# Mutating a nanobody against a Sel1 repeat

The target is a Sel1 repeat from Budvicia aquatica.

Target sequence: MNNPDINLSTILSDVFKKTSKKAEQGNADEQFHLGIMYVMGHGTDRDFTKARLWFEKAANQDNSLAKTAVAYLDKINPVA

Starting nanobody, numbered sequentially rather than by an antibody scheme: EVQLVESGGGLVQAGGSLRLSCVASGIDISSNILAWYRQPPGNERDWVATIFGGLTTYADSVKGRFTVSRDNAKNTLYLQMNSLEPEDTATYYCWDLTNTIWGQGTLVTVSS

This is the structural model for those sequences.
């Protein structure tokens, strides 16, 4: 049985909040990181739609890793 | 049953290099999303780098100086830290983001 770790939940929430702020300010690497957090449900509920939106914002700034992540999401959760 | 153990931290002078290791047991990390985070003394934990398959990404503060890599045969994640600055002083944590598991951390102190 896993012990609940309130410290982990707090850490993830704080990281999500800081990452979200930087992503909203236009930082492409933070937008990619935020997309990963939505894929994994870290500091937020898992949300592939939001993950894709943030990956696409990063990709529009020519972030090649974000473009690859968008292609990955299309394979595992296509929009159709 | 699953453990991540960081090592390789220590005292280094500014301009120096260190290589951190994170040995995983109880899981195969070869296809996982892995990350390094750091917590400077008295501050909140910050994201440093993420590796996802062959994809790597870095925080602006370390880009060009730090390299994350993985050795699948040793089930080990690495962080190569070059051109270290006093601002890099922190406890560095290895996280398996796929399984939401983290290590105990290894302290890096960069003196000027």

Every structure and outcome here comes from a computational prediction, not from an experiment.

## I33T/T57L/T100S

The first variant, I33T/T57L/T100S, changes one residue in each CDR and reduces predicted binding relative to the starting design, our initial reference. Neither nanobody is placed reliably on the target, so no contact can account for the difference.

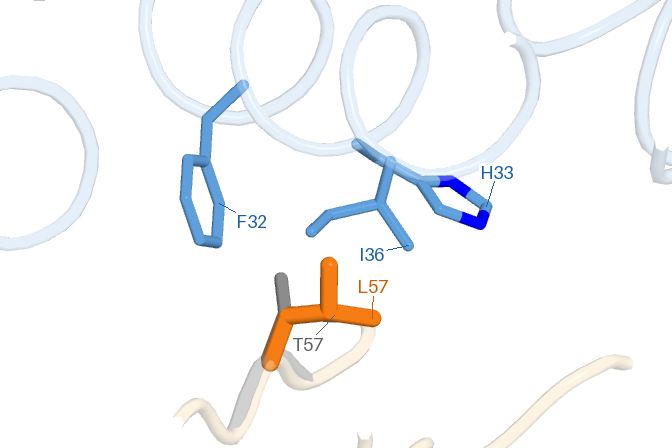
T57L with the old binder laid onto the new pose, the old side chain in gray, the new in orange, and target Phe32, His33 and Ile36 in blue. Here and below, any dashes link polar atoms that lie close in one sampled model; the text counts only contacts that most of the models share.

## F52R/L55Y/T56V

With F52R/L55Y/T56V, all in CDR2, predicted binding is reduced. The loop gains a charge and a phenol and loses a small polar side chain, but its position on the target remains uncertain.

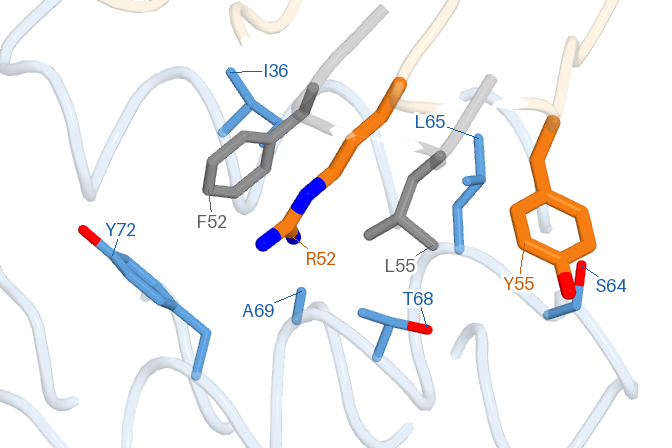
F52R and L55Y near target Ile36, Leu65, Thr68 and Tyr72.

## W95Q

W95Q, in CDR3, reduces predicted binding. Losing the indole's broad hydrophobic face may be the cost, though there is no dependable pose to check this against.

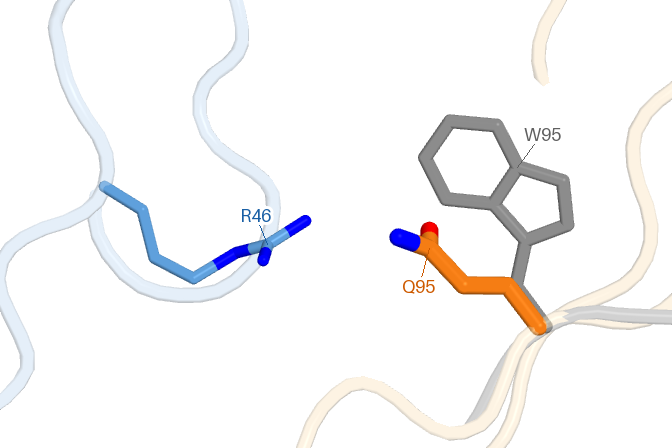
W95Q beside target Arg46, with the old binder laid onto the new pose.

## I33Y/F52R/T100H

Combining I33Y/F52R/T100H across the three CDRs leaves predicted binding reduced. All three new side chains are sizeable and carry polar groups, but without a settled complex the cause stays open.

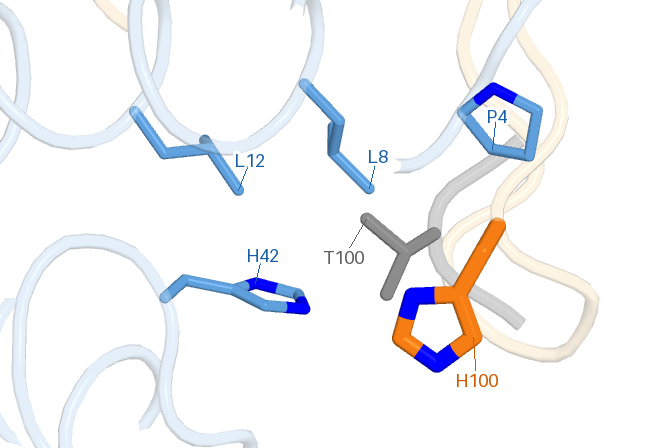
T100H with target Pro4, Leu8, Leu12 and His42.

## T50N

For T50N, in CDR2, predicted binding is reduced. An amide replaces threonine's hydroxyl and methyl groups, and the docking is too uncertain to show why that matters.

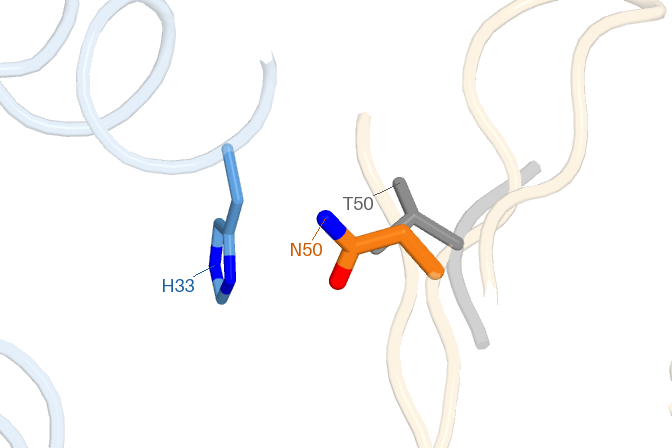
T50N next to target His33.

## L55F/L97I/T100S

L55F/L97I/T100S reduces predicted binding. These fairly conservative changes in CDR2 and CDR3 yield no trustworthy contacts to interpret, and the starting design remains the reference.

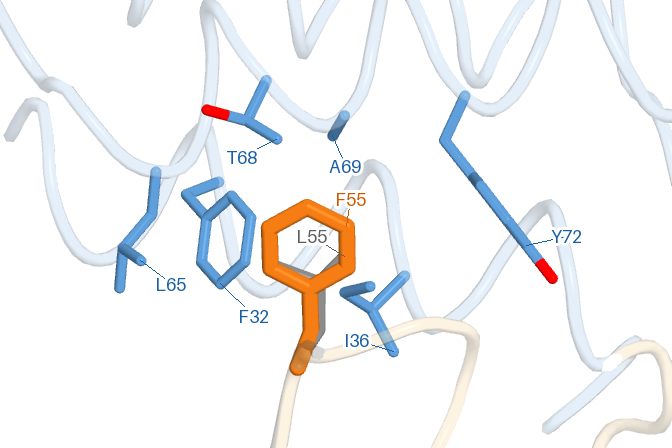
L55F near target Phe32, Ile36, Leu65 and Tyr72, with the old binder laid onto the new pose.

## T57R/L97M

With T57R/L97M, predicted binding is greatly improved, and this variant becomes the reference. The nanobody now adopts a well-defined pose. In CDR2, Arg57 forms a salt bridge with target Asp29 and lies against target Leu65, a good use of a charged tip on a long aliphatic stem. In CDR3, the flexible Met97 rests on target His33 and Ile36, while its backbone hydrogen-bonds to target His42. Both look useful, but the gain cannot be divided between them.

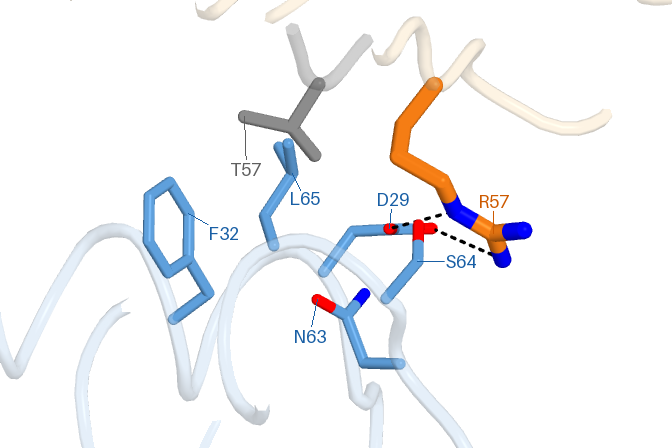
T57R among target Asp29, Phe32, Asn63, Ser64 and Leu65.

## I33W/W95T

I33W/W95T sharply reduces predicted binding, and the defined pose is lost. In the reference, Ile33 of CDR1 sits against target Phe32 and Ile36, while Trp95 of CDR3 spans target Leu12, Val15, Met37 and His42. Tryptophan may crowd the first site, and threonine is probably too small to cover the second. Either could explain the result.

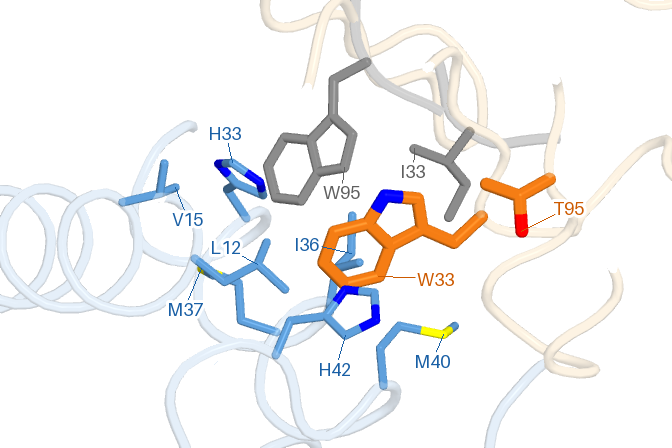
I33W and W95T with target Leu12, Val15, Ile36, Met37 and His42.

## R57S

The single mutation R57S reduces predicted binding. Serine still hydrogen-bonds to target Asp29, but gives up the salt bridge and the contact with target Leu65. Other contacts shift too: binder Thr50 loses its hydrogen bond to target His33, and binder Asp60 gains one to target Asn27 but approaches the like-charged Asp29. Arginine's charge and reach both seem to count, and Arg57 stays.

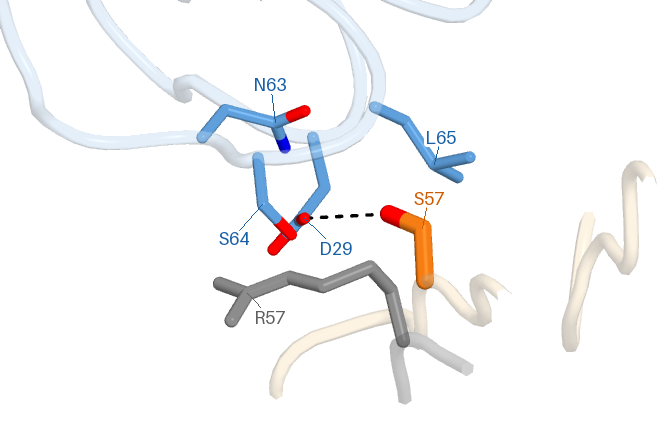
R57S beside target Asp29, Asn63, Ser64 and Leu65.

## M97D/T100H

After M97D/T100H in CDR3, predicted binding is greatly reduced, with no reliable placement. In the reference, Met97 covers target His33 and Ile36, and Thr100 leans on target His42. Burying a carboxylate against isoleucine is plausibly costly, although the larger histidine at binder position 100 may contribute.

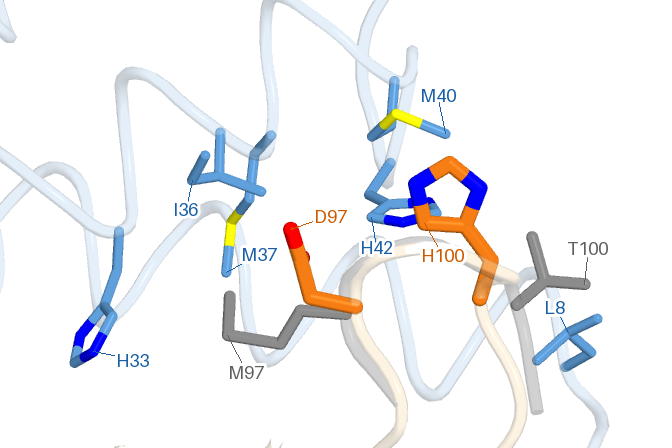
M97D and T100H laid onto the earlier design's pose, near target Leu8, His33, Ile36 and His42.

## S31D/G53E/T98N

S31D/G53E/T98N improves predicted binding, and all three mutations are carried forward. Position 31 in CDR1 has no consistent target contact before or after. Glu53 in CDR2 just reaches target Thr68, where glycine had no steady partner, and Asn98 in CDR3 grazes target Met40 as threonine did. Such marginal contacts do not explain the gain.

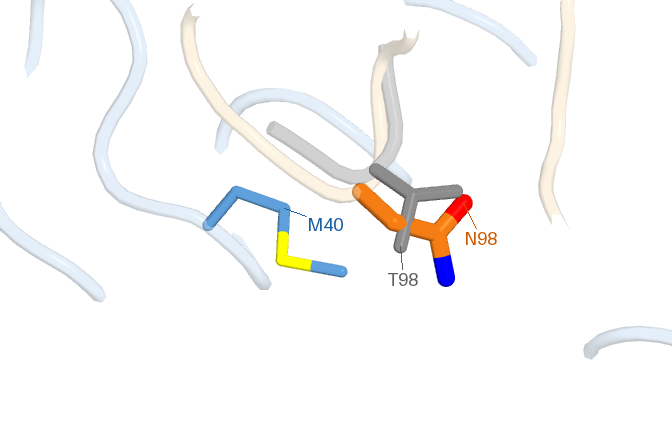
T98N beside target Met40.

## F52L/T100G

For F52L/T100G, predicted binding is reduced. In CDR2, Phe52 contacts target Leu65 and Thr68, whereas the smaller leucine keeps only Leu65. In CDR3, glycine trades threonine's packing against target Leu12 for a backbone hydrogen bond to target His42. In this setting, the lost packing may outweigh the new bond.

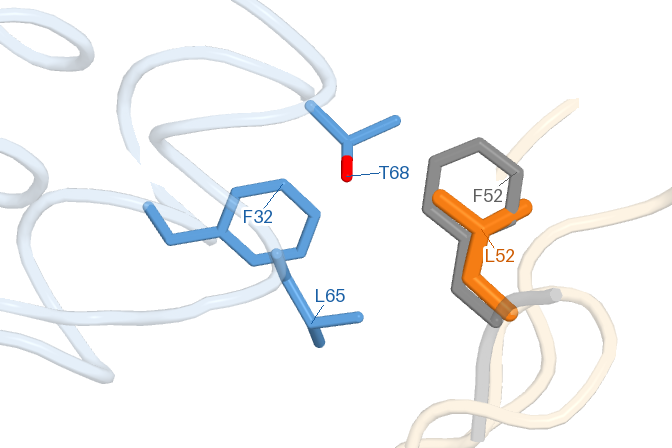
F52L with target Phe32, Leu65 and Thr68.

## F52L/L55V/T100G

F52L/L55V/T100G improves predicted binding and becomes the reference. Leu52 leaves target Leu65 and nestles among target Phe32, Thr68, Ala69 and Tyr72. Val55 keeps the old leucine's contacts with target Ser64 and Leu65 and adds Thr68, while Gly100 only brushes target Leu8 and His42. Target Tyr72 also gains packing from binder Ile33 and hydrogen bonds from binder Asn98 and the Asp31 backbone.

Only L55V separates this variant from the previous one, so valine makes the difference in this background. Its shorter side chain may let the loops settle against the target helix bearing Tyr72.

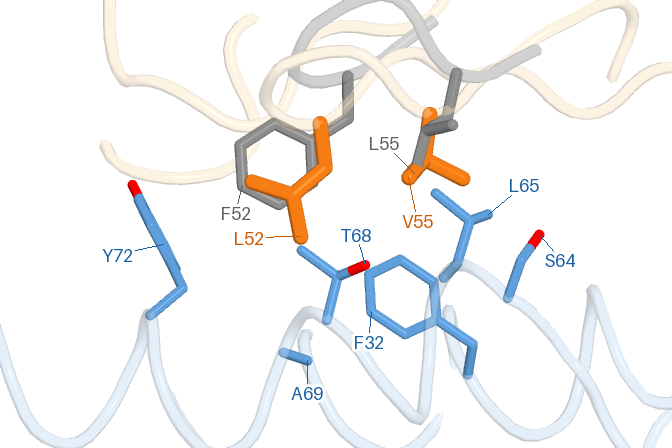
F52L and L55V against target Phe32, Ser64, Leu65, Thr68, Ala69 and Tyr72.

## L52Y/V55G/R57S

With L52Y/V55G/R57S, predicted binding is strongly reduced and the pose becomes uncertain. Three CDR2 contact residues change at once. Tyrosine may not fit leucine's place by target Phe32 and Tyr72, glycine has no side chain to offer target Leu65, and serine cannot form the salt bridge to target Asp29. Only R57S has already proved unfavorable alone.

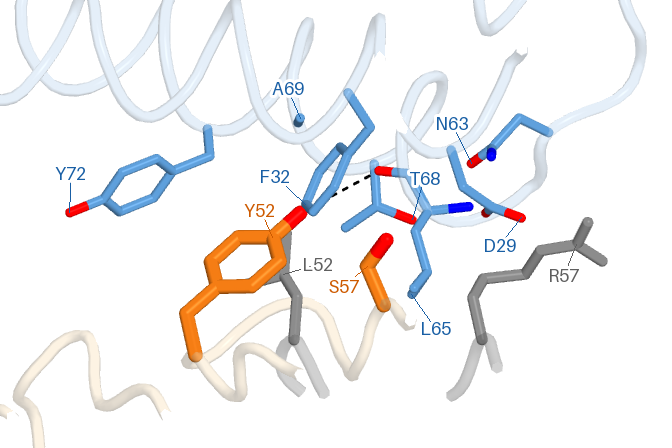
L52Y and R57S near target Asp29, Phe32, Leu65 and Tyr72.

## T50E/E53P

T50E/E53P greatly reduces predicted binding and leaves no dependable complex. In the reference, Thr50 hydrogen-bonds to target His33 and touches target Leu65, and Glu53 by now forms a salt bridge with target Lys75. Glutamate may be too long and too charged for position 50, while proline removes the charge at 53 and constrains the CDR2 backbone.

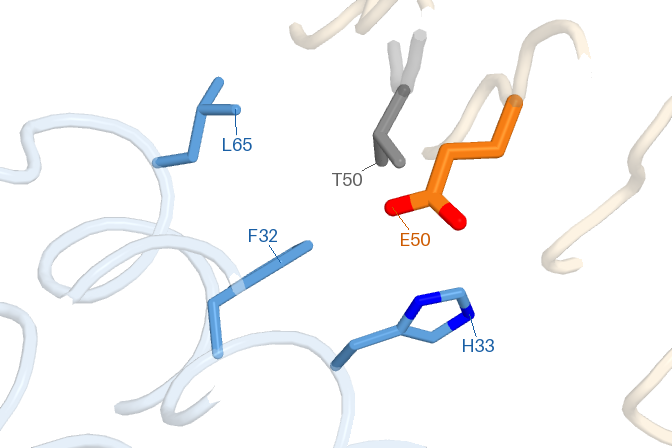
T50E with target Phe32, His33 and Leu65.

## L52F/E53G/R57T

L52F/E53G/R57T restores three starting residues in CDR2, and predicted binding is sharply reduced. The nanobody no longer docks convincingly. The side chains that paired with target Lys75 and Asp29 are both gone, and a rigid ring replaces the leucine beside target Tyr72. The missing salt bridges are a likely cause, though the three effects cannot be separated.

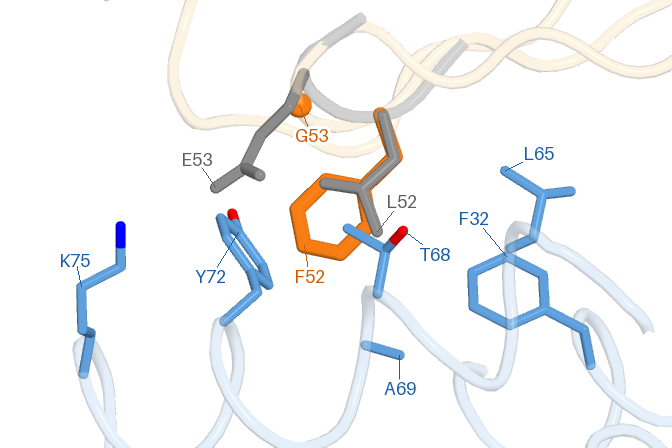
L52F and E53G laid onto the earlier design's pose, near target Phe32, Thr68, Tyr72 and Lys75.

## L52M/N98F

In the L52M/N98F variant, predicted binding is greatly reduced. Met52 contacts only target Leu65, abandoning leucine's site by target Phe32 and Tyr72. Phe98 cannot make asparagine's hydrogen bond to Tyr72 and merely skims target Met40 and His42. Binder Thr50 and Val55 also lose some packing. Both mutations loosen the hold on Tyr72, which may be why the drop is so large.

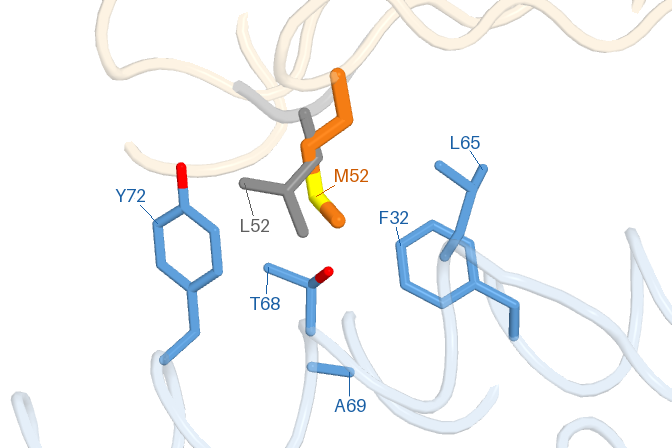
L52M with target Phe32, Leu65, Thr68, Ala69 and Tyr72.

## N32L

N32L, in CDR1, improves predicted binding and is kept. Leucine, like asparagine before it, makes only glancing contact with target Tyr72. Elsewhere, the binder's Gly100 backbone gains a hydrogen bond to target His42, and binder Leu52 loses contact with target Ala69. The local contacts do not explain the gain, which may come indirectly from loop shape.

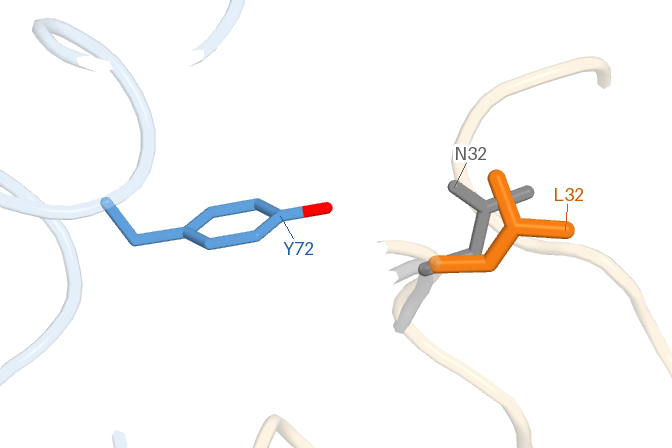
N32L beside target Tyr72.

## The final design and what the target wants

The best design carries S31D/N32L/F52L/G53E/L55V/T57R/L97M/T98N/T100G. Its predicted binding is greatly improved over the start, and its interface is modelled with confidence.

Final sequence: EVQLVESGGGLVQAGGSLRLSCVASGIDISDLILAWYRQPPGNERDWVATILEGVTRYADSVKGRFTVSRDNAKNTLYLQMNSLEPEDTATYYCWDMNNGIWGQGTLVTVSS

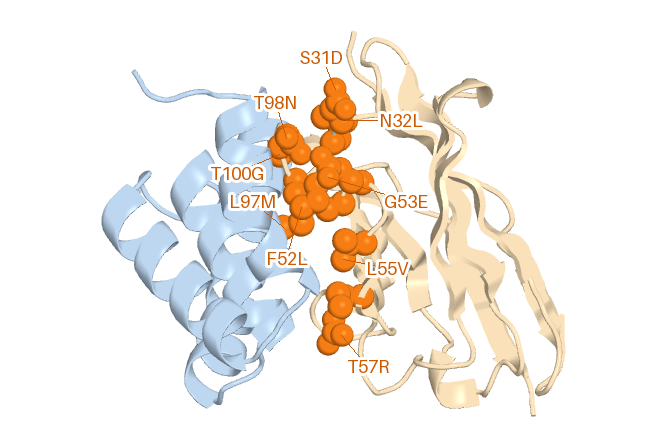
The whole final complex, with the target in pale blue, the binder in pale orange and the side chains that differ from the start as orange spheres.

The predictions favor large hydrophobic side chains against the target's first helices. Binder Trp95 covers target Leu12, Val15, Met37 and His42, and binder Met97 lies on target His33 and Ile36. The framework, which is never varied, takes part too: Tyr37, Arg45 and Trp102 cover the target's Ile11 and Val15 patch, Trp47 meets target Asp29, Glu30 and His33, and Asp46 pairs with target Lys18.

In CDR2, they favor arginine at 57 opposite target Asp29, a small hydroxyl-bearing threonine at 50 for target His33, and the aliphatic pair Leu52 and Val55, with the leucine appearing in an improved variant only alongside the valine. Glu53 offers a charge to target Lys75, though its own contribution is never isolated. Target Tyr72 is a focal point, receiving packing from binder Ile33 and Leu52 and hydrogen bonds from binder Asn98 and the Asp31 backbone. Nearby, leucine is preferred to asparagine at binder position 32.

The predictions argue against replacing Arg57 with a short neutral residue, or Trp95 or Thr50 with an amide. Less certainly, since these mutations come in combinations, they also disfavor acids at binder positions 50 and 97, bulky aromatics at 33, and changes at 52 and 98 that give up contact with target Tyr72.